# Nanobody variants against a Stage 0 sporulation protein A homolog

The target, a bacterial Stage 0 sporulation protein A homolog or one domain of it: MKKTILVIDDSPFVVNQIKEITAHTEYEVIGHAKTGEAGIEIFKELHPDIITLDIIMPGIDGMETAKEILNLDADANILMLSSLCDNGTLEEVKSIGLKYLLPKPIEAGLLLATFELLTKR

The starting binder, a nanobody: EVQLVESGGGLVQPGRSLTLSCAASGFTVSSNVMTWYRQAPGKQRELVAPIDGSYTIYADSVKGRFTISRDNAKNSIYLQMNSLRPEDTALYYCAAYILLPGGRNSYKRYWGQGTQVTVSS

The site centers on the target helix spanning Ala108 to Leu117, flanked by a helix carrying Gln17, Glu20 and Ile21 and a strand carrying Tyr100 to Pro103. Numbering is sequential along each chain, with no antibody scheme.

However plausible, all structures and binding effects here are predicted, not measured. Each variant is built from and compared with the parent sequence, the best design so far.

## Y55I and Y107V

Q: Binder Tyr55 in CDR2 contacts target Cys85, Leu101, Leu102, Pro103 and Leu110 and hydrogen-bonds to the Leu101 backbone. Binder Tyr107 in CDR3 has no steady partner. What do Y55I and Y107V do?

A: The modelled interaction gets much stronger, and this becomes the parent sequence. Ile55 keeps only target Pro103 and Leu110, while Val107 grazes target Ala108, Gly109 and Leu112. Compact hydrophobic side chains may fit more easily, but the contacts alone do not explain the gain.

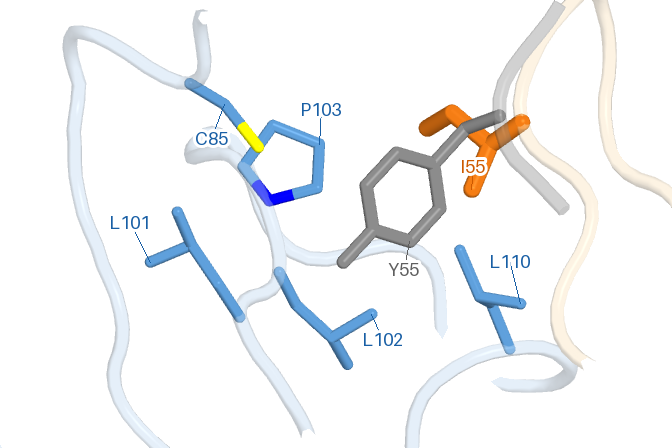
Y55I beside target Cys85, Leu101, Leu102, Pro103 and Leu110, with the old side chain gray, the new orange and target residues blue. In every panel, a dashed line is a polar contact in that particular model; a bond that most other predictions lack is treated as absent in the text.

## S106R and R109K

Q: In CDR3, Ser106 makes no lasting contact, and Arg109 forms a salt bridge with target Glu116. How do S106R and R109K fare?

A: They strengthen the modelled interaction and are carried forward. Arg106 reaches target His24, and Lys109 preserves the bridge. Binder Val107 settles against target Ala108 and Leu112, and binder Tyr97 against target Ala113. The loop may be better seated, though either change could be responsible.

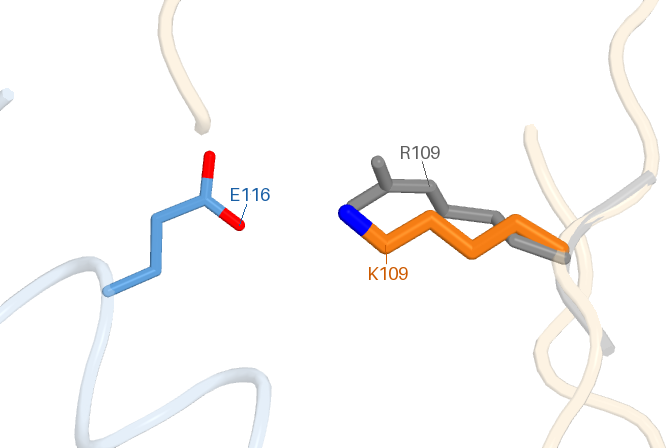
R109K beside target Glu116.

## R106Y and V107T

Q: Binder Arg106 rests on target His24, and binder Val107 on target Ala108 and Leu112. What follows from R106Y and V107T?

A: The modelled interaction is about the same, so the parent sequence stays. Tyr106 brushes target Glu20, and Thr107 skims the central helix. New contacts elsewhere, including a hydrogen bond from binder Asn105 to target Gln17, may offset the looser packing.

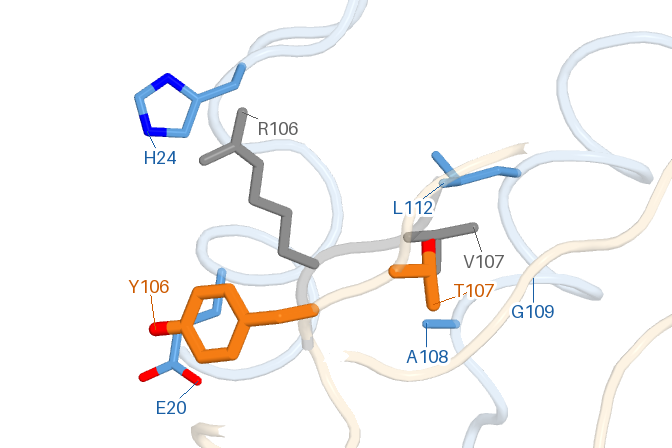
R106Y and V107T with target Glu20, His24, Ala108, Gly109 and Leu112.

## V33K and R104K

Q: Val33 in CDR1 lies against target Gly109 and Leu110, while Arg104 in CDR3 now only grazes target Glu20. What happens with V33K and R104K?

A: The modelled interaction gets much weaker, and both changes are dropped. No reliable pose emerges, so there are no contacts to read. A long, charged lysine at 33 plausibly suits the nonpolar helix surface poorly, but its effect is not isolated.

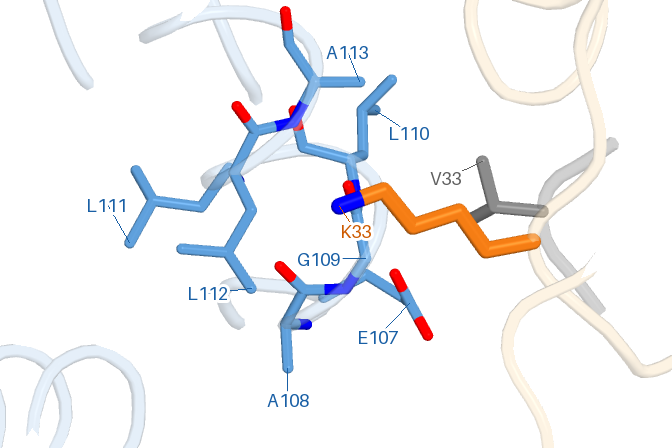
V33K laid onto the parent's pose, beside target Glu107 through Ala113.

## A59V and N105D

Q: Ala59 in CDR2 lightly touches target Leu117. Asn105 in CDR3 sits against target Glu20 and Ile21, hydrogen-bonding to the glutamate. What do A59V and N105D bring?

A: A much weaker modelled interaction rules this variant out. Val59 remains marginal. Asp105 hydrogen-bonds to target Gln17 instead and puts a negative charge near target Glu20. Trading a hydrogen-bond donor for a repelling charge is the likely cost.

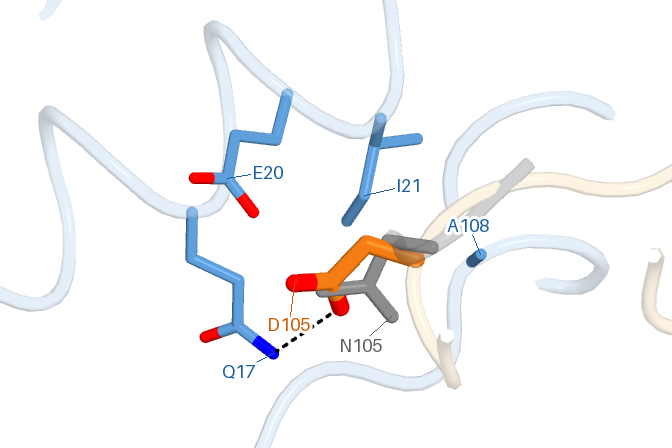
N105D among target Gln17, Glu20, Ile21 and Ala108.

## I57V and Y97F

Q: Ile57 in CDR2 contacts target Tyr100 and Leu117, and Tyr97 in CDR3 covers target Gly109 and Ala113. What is the effect of I57V and Y97F?

A: The modelled interaction weakens, and neither change is kept. Both residues retain their partners, so the contacts offer no explanation. The missing methyl group or hydroxyl may matter to the close fit.

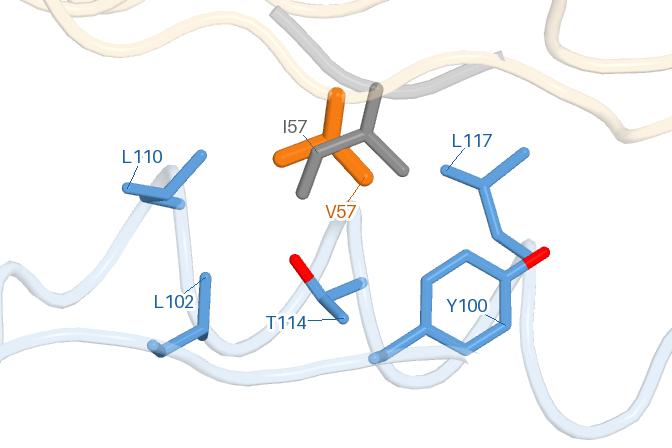
I57V with target Tyr100, Leu102, Leu110, Thr114 and Leu117.

## P50F and R106S

Q: Pro50 in CDR2 meets target Leu110, Ala113 and Leu117, and binder Arg106 meets target His24. How does the variant with P50F and R106S compare?

A: Its modelled interaction is far weaker, and it is set aside. Phe50 adds target Thr114, but binder Asp52 loses target Leu110. Ser106 hardly reaches the target, and neighboring Val107 loses its packing. A small residue at 106 may leave CDR3 less well supported.

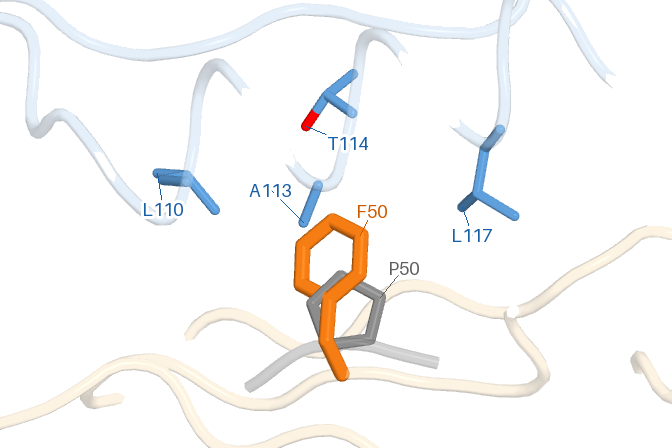
P50F against target Leu110, Ala113, Thr114 and Leu117.

## Y58V and R106H

Q: Tyr58 in CDR2 skims target Tyr100 and Leu117, while binder Arg106 leans on target His24. What comes of Y58V and R106H?

A: The modelled interaction holds roughly level, leaving the parent sequence in place. Val58 has no steady partner, and His106 only brushes target Glu20. Neither the ring at 58 nor the contact with target His24 appears essential.

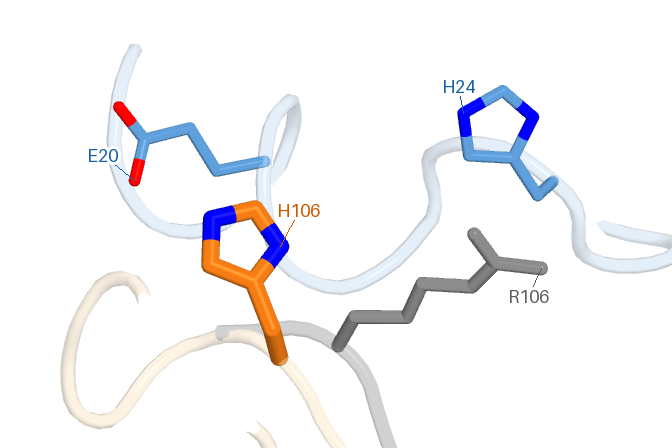
R106H near target Glu20 and His24.

## Y58I and N105K

Q: Binder Tyr58 makes only glancing contacts, whereas binder Asn105 hydrogen-bonds to target Glu20. Where do Y58I and N105K lead?

A: The modelled interaction gets weaker, so both are discarded. Ile58 makes no lasting contact. Lys105 lies against target Glu20 and Ile21 without a hydrogen bond or salt bridge, suggesting that opposite charge alone cannot replace a well-placed amide.

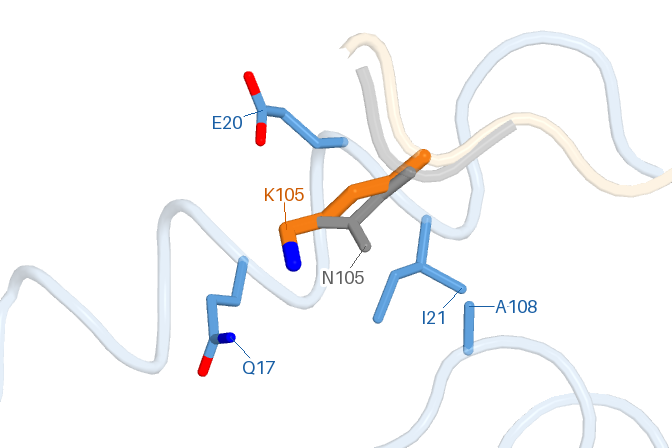
N105K among target Gln17, Glu20, Ile21 and Ala108.

## D52I and G103R

Q: Asp52 in CDR2 touches target Leu110 and sits near the like charge of target Glu107. Gly103 in CDR3 grazes target Glu20. What do D52I and G103R do?

A: They leave the modelled interaction essentially unchanged and are not adopted. Ile52 keeps target Leu110, and Arg103 finds no stable partner. Binder Val107 loses its packing, which may cancel any relief from charge repulsion.

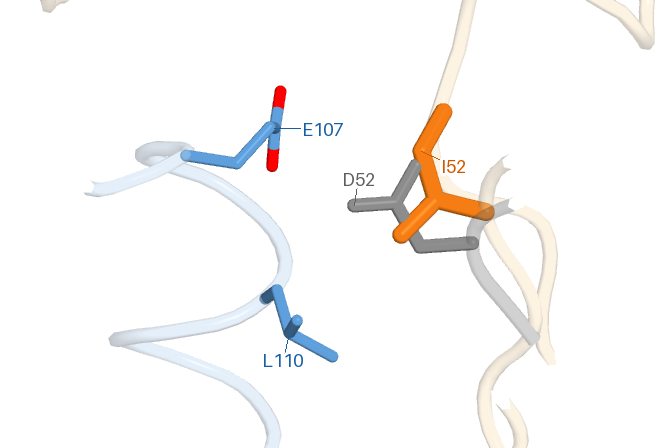
D52I beside target Glu107 and Leu110.

## N105Y and R106L

Q: Binder Asn105 engages target Glu20 and Ile21, and binder Arg106 touches target His24. How do N105Y and R106L fare?

A: The modelled interaction becomes much weaker, and the parent sequence stands. Leu106 retains target His24. Tyr105 keeps the packing and adds target Gln17, but its hydrogen bond shifts there from Glu20. That shift, or the ring's bulk, may be the cost.

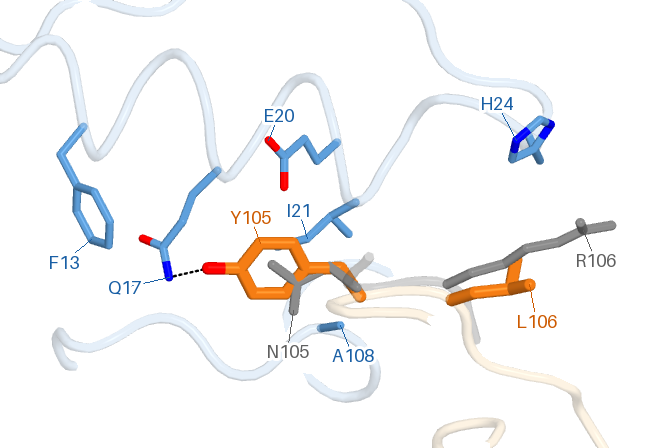
N105Y and R106L with target Phe13, Gln17, Glu20, Ile21 and His24.

## P50F and G103S

Q: Binder Pro50 rests on target Leu110, Ala113 and Leu117, and binder Gly103 just reaches target Glu20. What happens with P50F and G103S?

A: There is little difference in the modelled interaction, and neither is retained. Phe50 again adds target Thr114 while nearby binder residues lose some packing, and Ser103 has no steady contact. Since phenylalanine is tolerated here, the earlier loss with P50F probably owes more to R106S or to that combination.

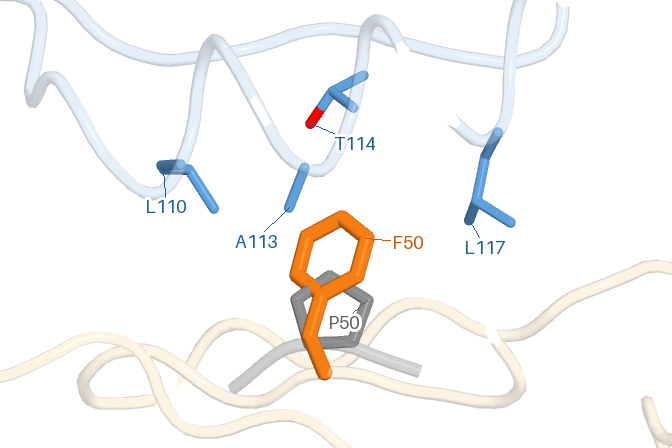
P50F with target Leu110, Ala113, Thr114 and Leu117.

## N105I and R106G

Q: Binder Asn105 and Arg106 together span target Glu20, Ile21 and His24. What follows from N105I and R106G?

A: The modelled interaction weakens sharply, and the variant is dropped. Ile105 touches target Glu20 but cannot hydrogen-bond through its side chain. Binder Gly106 has no steady contact, and Val107 loses its packing. The loop probably lacks both a polar anchor and support.

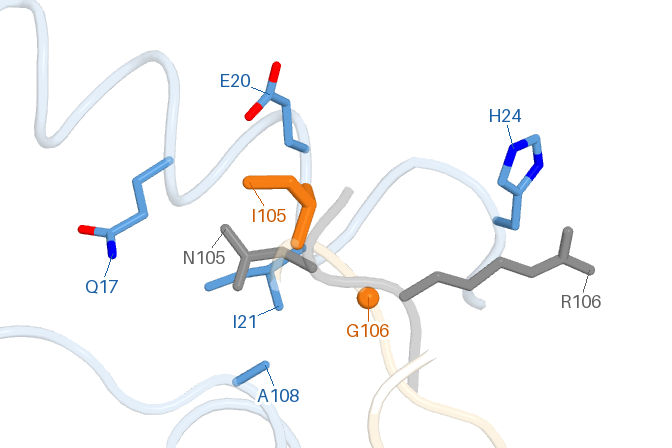
N105I and R106G near target Gln17, Glu20, Ile21 and His24.

## I55F and Y97K

Q: Binder Ile55 contacts target Pro103 and Leu110, and binder Tyr97 lies over target Gly109 and Ala113. What is the effect of I55F and Y97K?

A: The result is a much weaker modelled interaction, and neither change is kept. The complex has no dependable pose. Lysine may cover the small helix residues poorly, or phenylalanine may crowd position 55; the two cannot be separated.

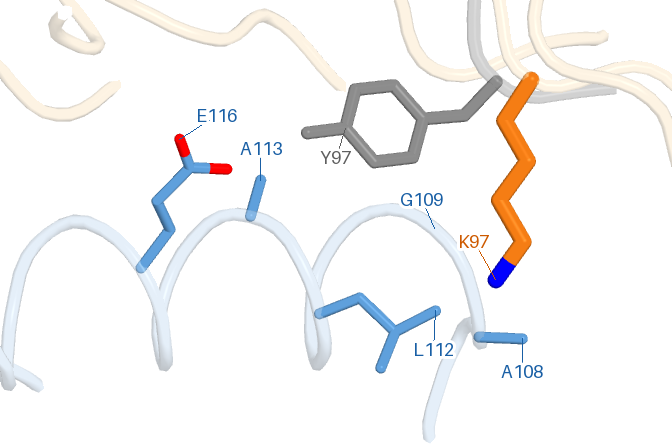
Y97K laid onto the parent's pose, with target Ala108, Gly109, Leu112, Ala113 and Glu116.

## V33I and Y97Q

Q: Binder Val33 and Tyr97 share target Gly109 and touch target Leu110 and Ala113, respectively. What comes of V33I and Y97Q?

A: This pair greatly weakens the modelled interaction and is discarded. The binder cannot be placed with confidence. Losing the aromatic face at 97 is a plausible cause, as is extra bulk at 33.

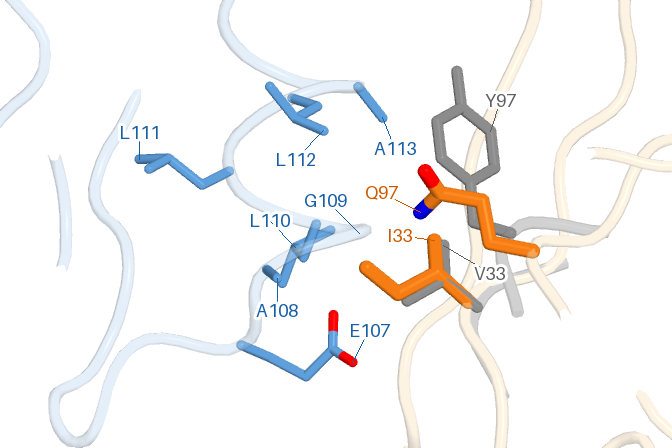
V33I and Y97Q laid onto the parent's pose, beside target Glu107 through Ala113.

## D52Y and R104Q

Q: Binder Asp52 sits on target Leu110 near target Glu107, and binder Arg104 brushes target Glu20. Where do D52Y and R104Q lead?

A: The modelled interaction gets stronger, and both join the parent sequence. Tyr52 lies against target Glu107 and Leu110, while Gln104 remains peripheral. Replacing repulsion with packing is a likely reason, although R104Q may contribute.

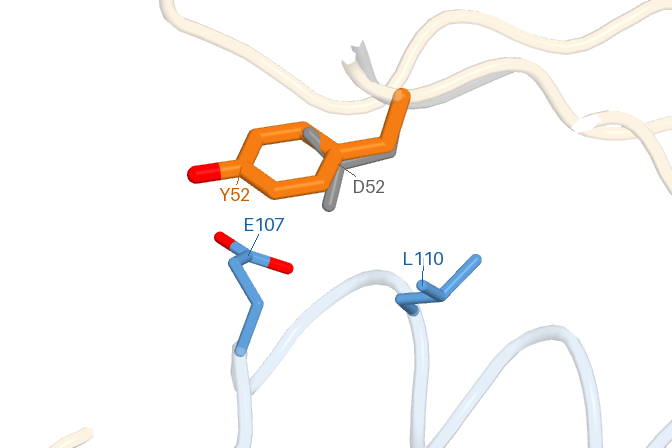
D52Y beside target Glu107 and Leu110.

## N105G and R106Y

Q: Binder Asn105 still hydrogen-bonds to target Glu20, and binder Arg106 still meets target His24. What do N105G and R106Y bring?

A: The modelled interaction is weaker, so the parent sequence stays. Gly105 scarcely reaches target Glu20 and Ile21, and Tyr106 has no lasting partner. Because R106Y is tolerated in another pairing, the missing amide is the likelier cause.

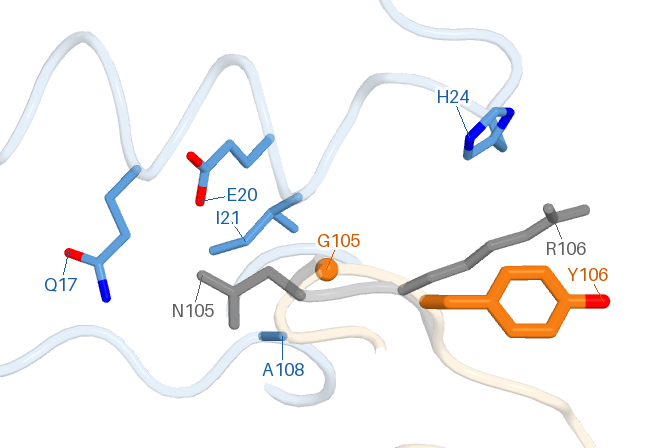
N105G and R106Y with target Gln17, Glu20, Ile21 and His24.

## The resulting design

The best design carries D52Y, Y55I, R104Q, S106R, Y107V and R109K, and its modelled interaction is much stronger than the starting binder's.

Its sequence: EVQLVESGGGLVQPGRSLTLSCAASGFTVSSNVMTWYRQAPGKQRELVAPIYGSITIYADSVKGRFTISRDNAKNSIYLQMNSLRPEDTALYYCAAYILLPGGQNRVKKYWGQGTQVTVSS

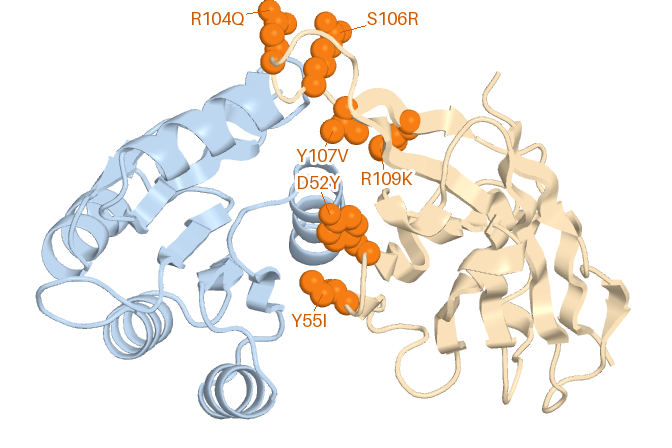
The whole complex, with the target pale blue, the binder pale orange and side chains that differ from the start as orange spheres.

## What this target wants from a binder

The predictions favor close, mostly nonpolar coverage of the central helix by binder Val33, Leu47, Pro50, Tyr97 and Val107. In CDR2, they favor tyrosine at 52 and isoleucines at 55 and 57, which span that helix and the adjoining strand. Polar contacts frame this core: binder Tyr37 and Lys109 meet target Glu116, binder Asp60 meets target Lys99, and binder Asn105 meets target Glu20. Every variant replacing Asn105 has a weaker modelled interaction.

Binder position 106 seems to prefer a sizeable side chain, not necessarily charged, while 58 and 103 appear more permissive. The predictions disfavor variants that replace Val33 or Tyr97, shrink 106 to serine or glycine, or put an acid beside target Glu20. Because the changes come in pairs, each single-position preference remains an inference.